The target is the antitoxin Xre/MbcA/ParS-like toxin-binding domain-containing protein from Microcystis aeruginosa.

Target sequence: MRLNHQVLGLSVNEELVYPAWQFIDGKVLSVLDQVLAVLKEDGAWTQMLFLLTGDIRLEGATPLEKLQKGEIEPVVLAAKCYGSHM

Starting nanobody, numbered sequentially along the chain: QVQLVESGGGPVEAGGSLRLSCAASGRAASSDFMAWFRQAPGKEREFLSVLLWSSGATSIADSVKGRFTMSRDPAKITVYLQMNGLKPEDTAVYYCAAFDLLSGLYSGRGPTVDDWGQGTQVTVSS

Predicted complex (target, then binder):
Amino acid sequence: MRLNHQVLGLSVNEELVYPAWQFIDGKVLSVLDQVLAVLKEDGAWTQMLFLLTGDIRLEGATPLEKLQKGEIEPVVLAAKCYGSHM
Amino acid sequence: QVQLVESGGGPVEAGGSLRLSCAASGRAASSDFMAWFRQAPGKEREFLSVLLWSSGATSIADSVKGRFTMSRDPAKITVYLQMNGLKPEDTAVYYCAAFDLLSGLYSGRGPTVDDWGQGTQVTVSS
């Protein structure tokens, strides 16, 4: 596991917190890099919101659920659209 | 059973203040984090703030930093969103959510409909 590119760290009052779900089967960690790269201009909590919230572009599933099933491309496309409504 | 209940919304004049409450029970009461989000008509849900229960530490989204603050009352298992200097663009339904990010192996989903409150409407008039 490469610390710099494969781990989502969330900062709360200067304390880094690492969501546990990213350590289930390294597959999720490796896929996460592609999504975070698309959302790199967004804060970590906004990135987490995207990953954990049901999305109509994903038929109501969360991006995390789709990534865990290996469905990468729909999530990357949804991530590209996500920022256009900000 | 509803495990998160928001309250404290309503109409308010621009420049005014409101304090939203979110009371947690059941599974939500033992979550690692509590957070506030909002959703204006036709827009994505927007993250506003998060609180870590173990320490009370918070983070606030840049868009509302300086105007909104989050706090807790551990005895009531309740978090608050203090909103000052309200603007018409703050008009939205405000939601709280609870989620576990620190527990062991992931065995379920992150926040879902079951981990959100039903929302409370804030309407800011000019």

All structures and binding outcomes here come from a model, not from measurement.

Q: The binder's G104, in CDR3, only grazes target A20. Is G104I a good idea or a bad idea for binding?

A: Good idea: predicted affinity rises, and this mutant becomes the working design. The binder shifts, with I104 packing against target W45, M48 and L52 and its backbone hydrogen-bonding to W21. Binder L105 takes over contacts with target V17 and P19. Isoleucine probably covers a hydrophobic patch that glycine cannot reach.

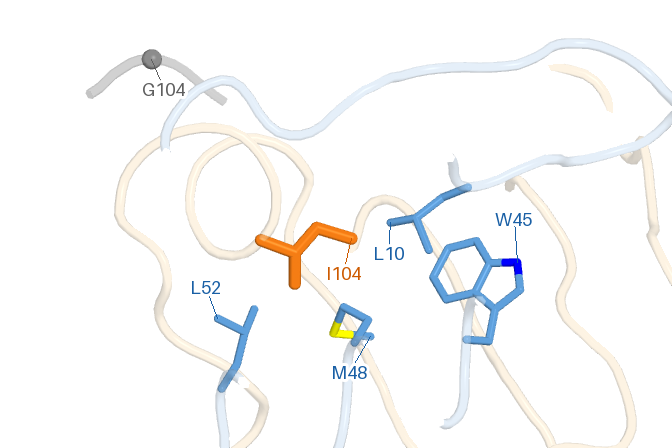
G104I, with the old binder overlaid on the new pose: old residue gray, new side chain orange, and target L10, W45, M48 and L52 blue. Here and below, any dashes link polar atoms that lie close in one sampled model; only those that persist from model to model count as bonds in the text.

Q: Binder Y106 rests against target A20. If we introduce Y106G, should we expect an improvement?

A: No, expect a steep decline. The model cannot place this mutant reliably. Trading a ring for glycine may both remove packing and loosen CDR3.

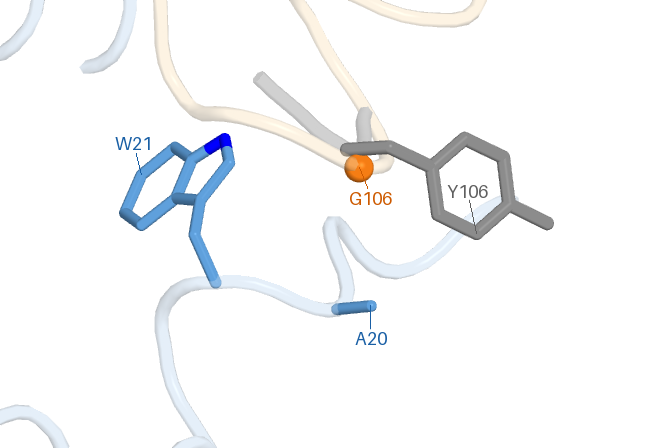
Y106G beside target A20 and W21.

Q: In CDR1, binder F33 contacts target V12 and W45. Does F33Y strengthen, weaken or preserve binding?

A: Strengthens, by this estimate, so it joins the working design. Tyrosine keeps both partners, while binder V50 gains target V12 and binder F99 gains target W45. The slightly larger side chain may help its neighbors settle.

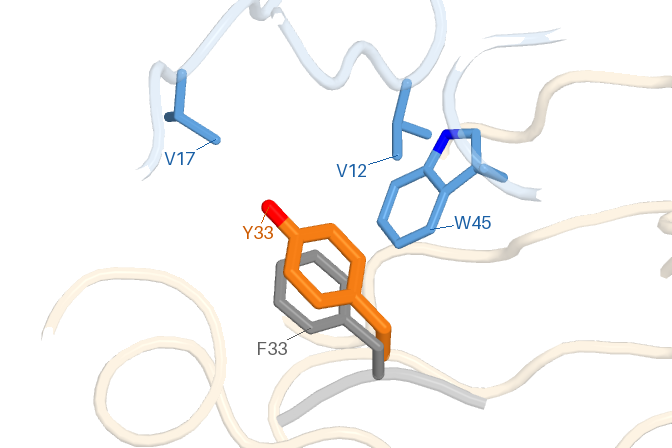
F33Y with target V12, V17 and W45.

Q: Binder S103, in CDR3, has no lasting contact with the target. Does S103A help or harm?

A: Harms, the model predicts. Alanine makes no lasting contact either, and a new one between binder A57 and target N13 does not explain the decline.

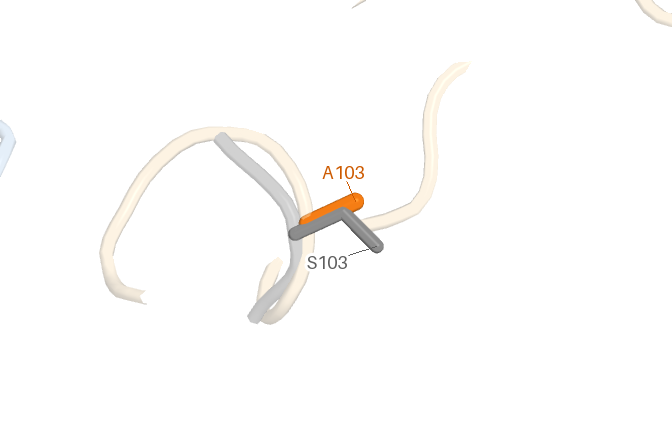
S103A, with no target residue near enough to draw.

Q: Binder G110, in CDR3, shares a backbone hydrogen bond with target L52. G110S: good idea or bad?

A: Bad idea; predicted binding drops sharply, and no dependable pose emerges. In this version of the loop, with proline next door, a side chain may be hard to accommodate.

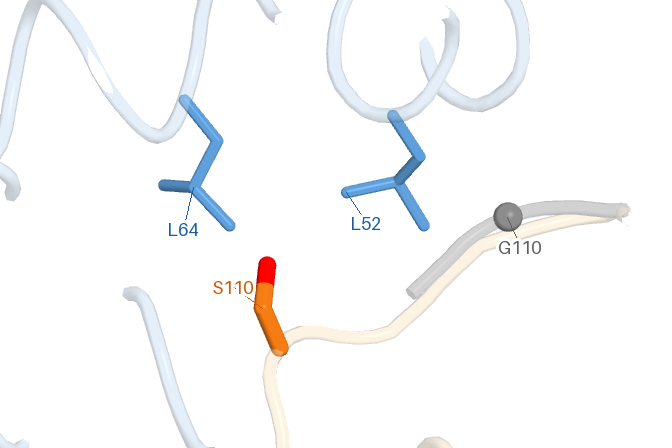
G110S overlaid on the earlier pose, near target L52 and L64.

Q: The binder's own L52, in CDR2, touches target V12, and its P111, in CDR3, touches target L49. Should we expect L52F/P111L to improve binding?

A: No, expect a decline. In a shifted pose, F52 meets target N13 and L111 bonds backbone to backbone with target L52. Binder Y33 and V50 both lose target V12, which may account for the cost.

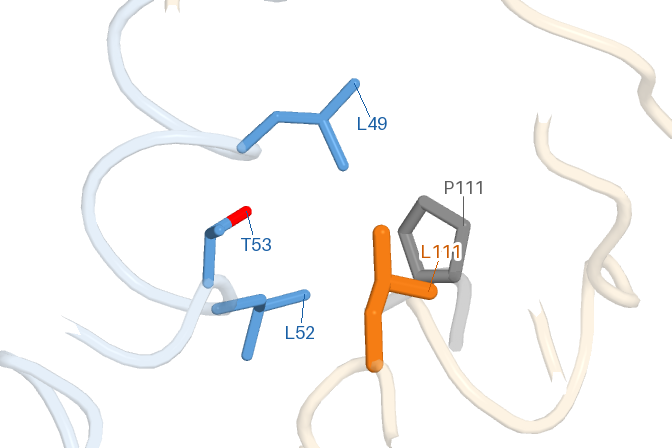
P111L with target L49, L52 and T53.

Q: What is the best estimate for P111L alone, replacing just the proline that sits against target L49?

A: It weakens binding, by this estimate. L111 makes the same backbone bond and the binder again moves. Its Y33 loses target V12, and its E44 gives up a salt bridge with target R57 to sit near target D55, where like charges probably repel.

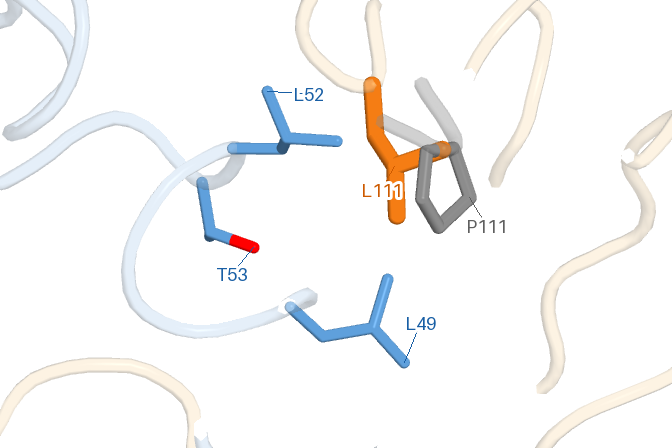
P111L alone, beside target L49, L52 and T53.

Q: Binder I104 contacts target M48 and W21, while binder G108 skims target W21, L52 and L64. Plainly, does I104S/G108P help or harm?

A: Harms badly, in the prediction, leaving no trustworthy pose. Serine gives up hydrophobic bulk and proline restricts the backbone; either could be responsible.

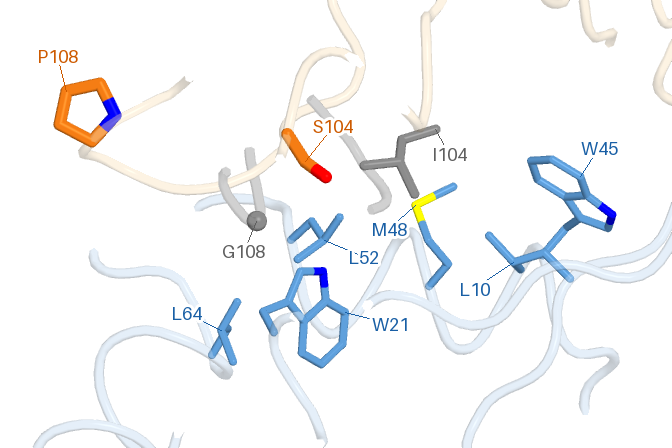
I104S/G108P overlaid on the earlier pose, with target L10, W21, W45, M48, L52 and L64.

Q: Binder L101 and S103 lack stable target contacts, and P111 leans on target L49. Is L101I/S103A/P111L a good idea or a bad one?

A: Bad idea; modelled binding falls steeply. I101 reaches target W45 and L111 bonds to the backbone of target L52, but the pose moves and binder Y33 and V50 leave target V12. That displacement may outweigh the gains.

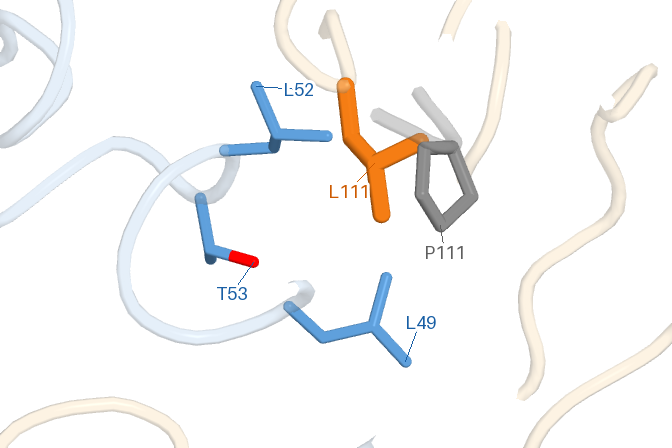
The P111L substitution near target L49, L52 and T53.

Q: Binder T58, in CDR2, grazes target V12 and N13, and binder G108 skims target W21, L52 and L64. Should we expect T58E/G108M to improve the binder?

A: No, expect a large decline. E58 only brushes target N13. M108 packs against target L64 and Q68, but binder F99 loses target W45 and binder L105 loses target P19. Methionine may disturb CDR3, though the new charge could also contribute.

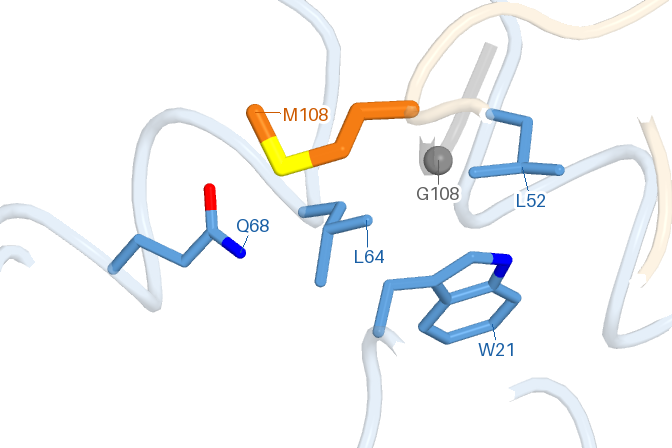
G108M with target W21, L52, L64 and Q68.

Q: Binder S103 has no regular partner, G110 bonds to target L52, and P111 touches target L49. Does S103A/G110S/P111L strengthen, weaken or preserve binding?

A: Strengthens, by this estimate, and all three enter the working design. L111 packs against target L49 and L52 and takes over the backbone bond, while S110 only brushes the target and A103 stays unengaged. Each substitution is unfavorable alone, so the benefit appears cooperative, perhaps because neighbors 110 and 111 reshape the loop together.

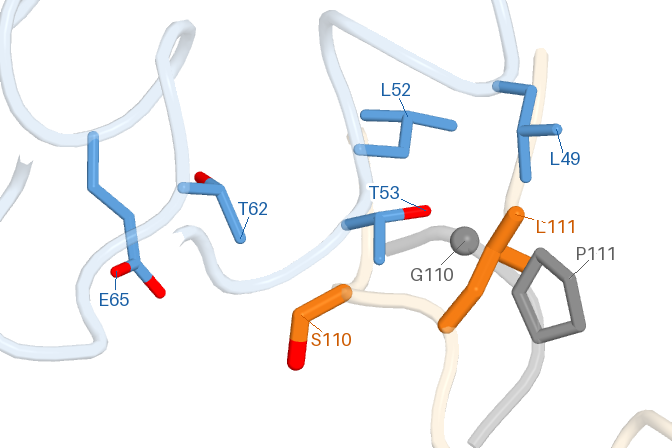
G110S/P111L with target L49, L52, T53, T62 and E65.

Q: Binder G108 lightly touches target W21, L52 and L64, and binder L111 sits on target L49 and L52. Does G108P/L111F help or harm?

A: Harms, the model predicts. P108 packs against target W21 and L64, and F111 keeps leucine's contacts while adding target M48. These gains do not explain the decline; the stiffer, bulkier loop may be strained.

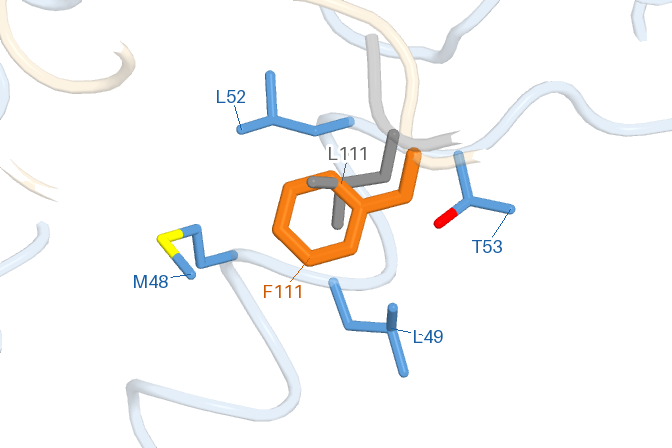
L111F with target M48, L49, L52 and T53.

Q: Binder A28 and A29, in CDR1, have no consistent target partners. A28I/A29S: good idea or bad?

A: Good idea: predicted affinity rises, and the working design takes both. Neither new residue engages the target. In CDR3, L101 gains target V17, while L105 trades target V17 and P19 for L10 and takes over I104's bond to target W21. Any effect seems indirect, and the contacts leave it unexplained.

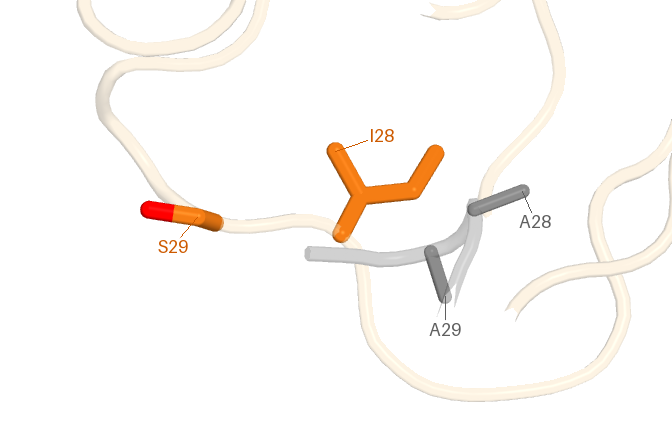
A28I/A29S, with the old binder overlaid on the new pose and no target residue near enough to draw.

Q: Binder S55, in CDR2, makes no lasting contact, while binder L111 touches target L49 and L52. Should we expect S55M/L111G to improve binding?

A: No, expect a sharp decline, with no reliable pose. Losing leucine's packing is a plausible cause, although methionine's part cannot be separated out.

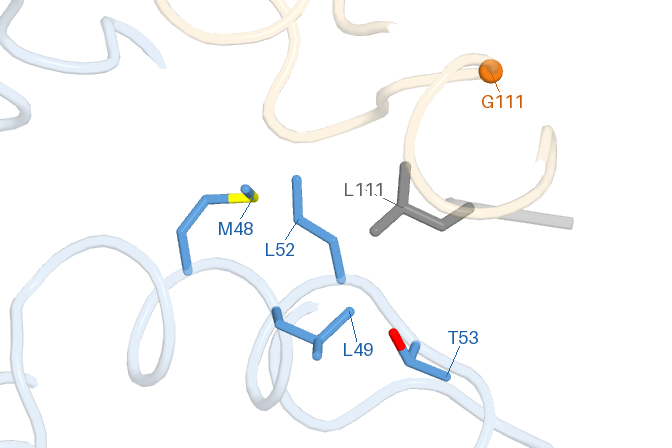
L111G overlaid on the earlier pose, near target M48, L49, L52 and T53.

Q: Does L111F alone, replacing the leucine against target L49 and L52, strengthen, weaken or preserve binding?

A: Weakens it greatly, by this estimate. F111 again adds target M48, but binder F99 loses that residue, binder Y33 loses target W45, and binder V50 loses target V12. The ring probably crowds an already filled patch.

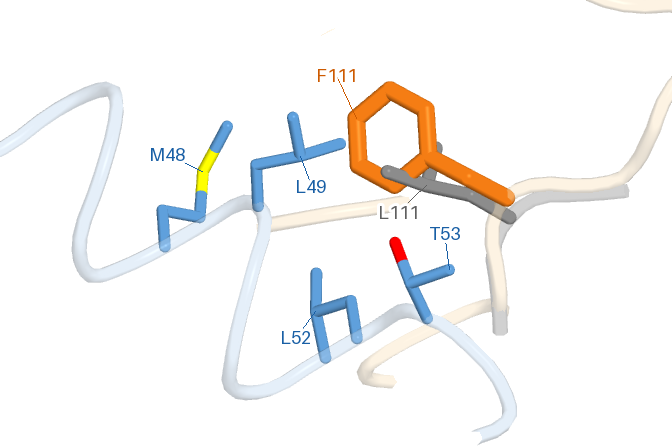
L111F alone, beside target M48, L49, L52 and T53.

Q: Binder V50, in CDR2, lies against target V12 and W45. Plainly, does V50R help or harm?

A: Harms severely, in the prediction, and the model finds no convincing placement. A long, charged side chain probably fits poorly against these hydrophobic residues.

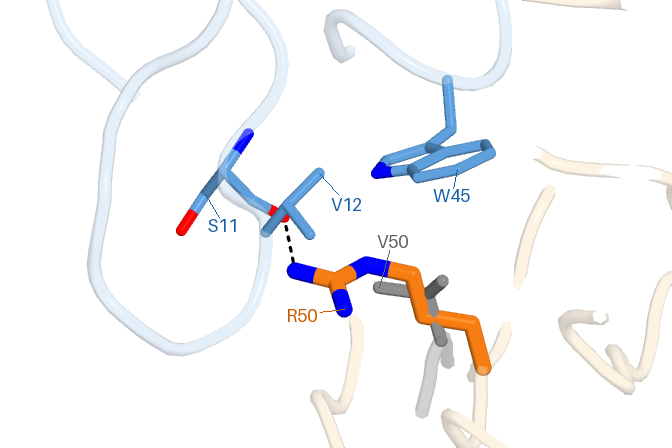
V50R with target S11, V12 and W45.

Q: Binder L101, in CDR3, now touches target V17. Is L101T a good idea or a bad one?

A: Good idea: computed affinity rises, and it joins the working design. Threonine has no stable target partner, but binder I104 regains target W21, W45 and M48 as binder L105 releases target L10, W21 and W45. The smaller residue may let the loop reseat around I104.

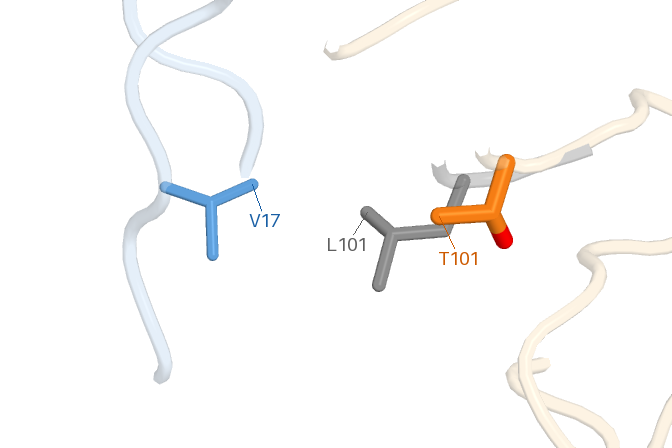
L101T beside target V17.

Q: Binder L105 packs against target V17 and P19 and bonds to the backbone of A20. Should we expect L105R to improve binding?

A: No, expect no meaningful change, so leucine stays. Arginine loses target P19 but keeps V17 and the backbone bond. Its aliphatic stem probably stands in for leucine.

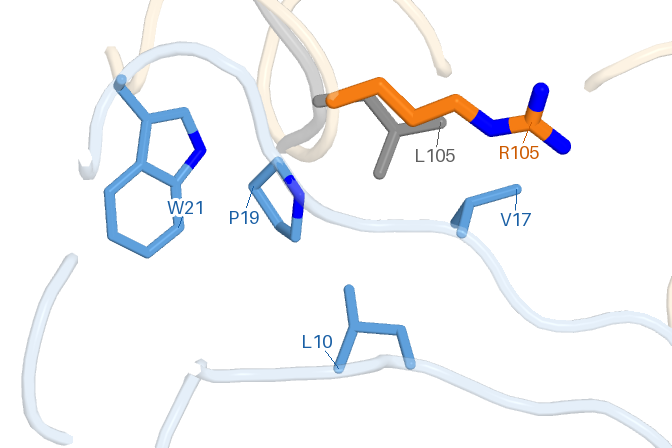
L105R with target L10, V17, P19 and W21.

Q: Binder Y33 rests on target V12 and W45. Does Y33Q strengthen, weaken or preserve binding?

A: Weakens it greatly, by this estimate. Glutamine only grazes target W45, and binder I104 loses target W45 and L52. The aromatic ring likely supports the surrounding packing.

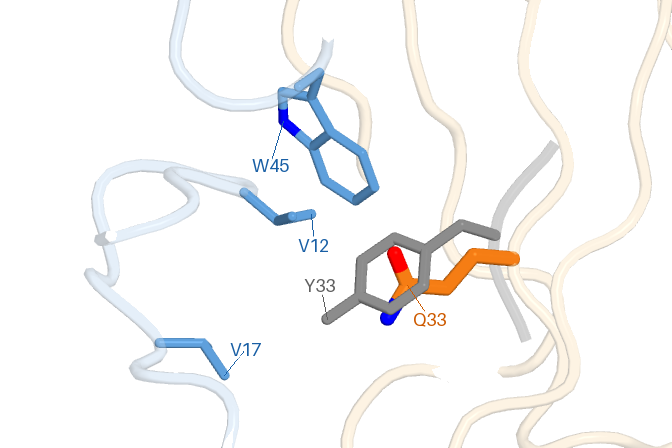
Y33Q with target V12, V17 and W45.

The best design carries A28I/A29S/F33Y/L101T/S103A/G104I/G110S/P111L. It is predicted to bind far better than the start, with a confidently modelled interface.

Final sequence: QVQLVESGGGPVEAGGSLRLSCAASGRISSSDYMAWFRQAPGKEREFLSVLLWSSGATSIADSVKGRFTMSRDPAKITVYLQMNGLKPEDTAVYYCAAFDTLAILYSGRSLTVDDWGQGTQVTVSS

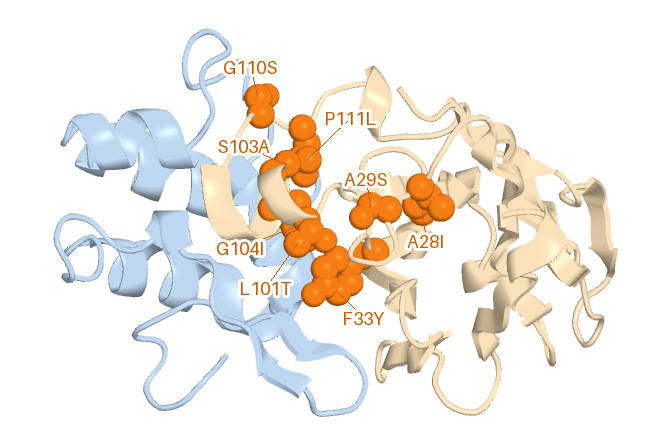
The final complex, with the target pale blue, the binder pale orange, and side chains that differ from the start as orange spheres.

The predictions favor hydrophobic coverage of target W45, M48, L49 and L52, extending to V12. On the binder, that means tyrosine at 33, a small nonpolar residue at 50 and branched aliphatic side chains at 104 and 111, backed by the aromatics F37, F47, F99 and W116. Leucine at 111 pays off only alongside A103 and S110. Binder positions 104, 105 and 111 also make backbone hydrogen bonds to target W21, A20 and L52, respectively. Position 105 tolerates arginine, and 101 does better with threonine than leucine.

The predictions disfavor arginine at binder position 50, a ring at 111, and losing the ring at 33 or 106. Glycine looks safest at 108, though it is only ever replaced alongside another substitution.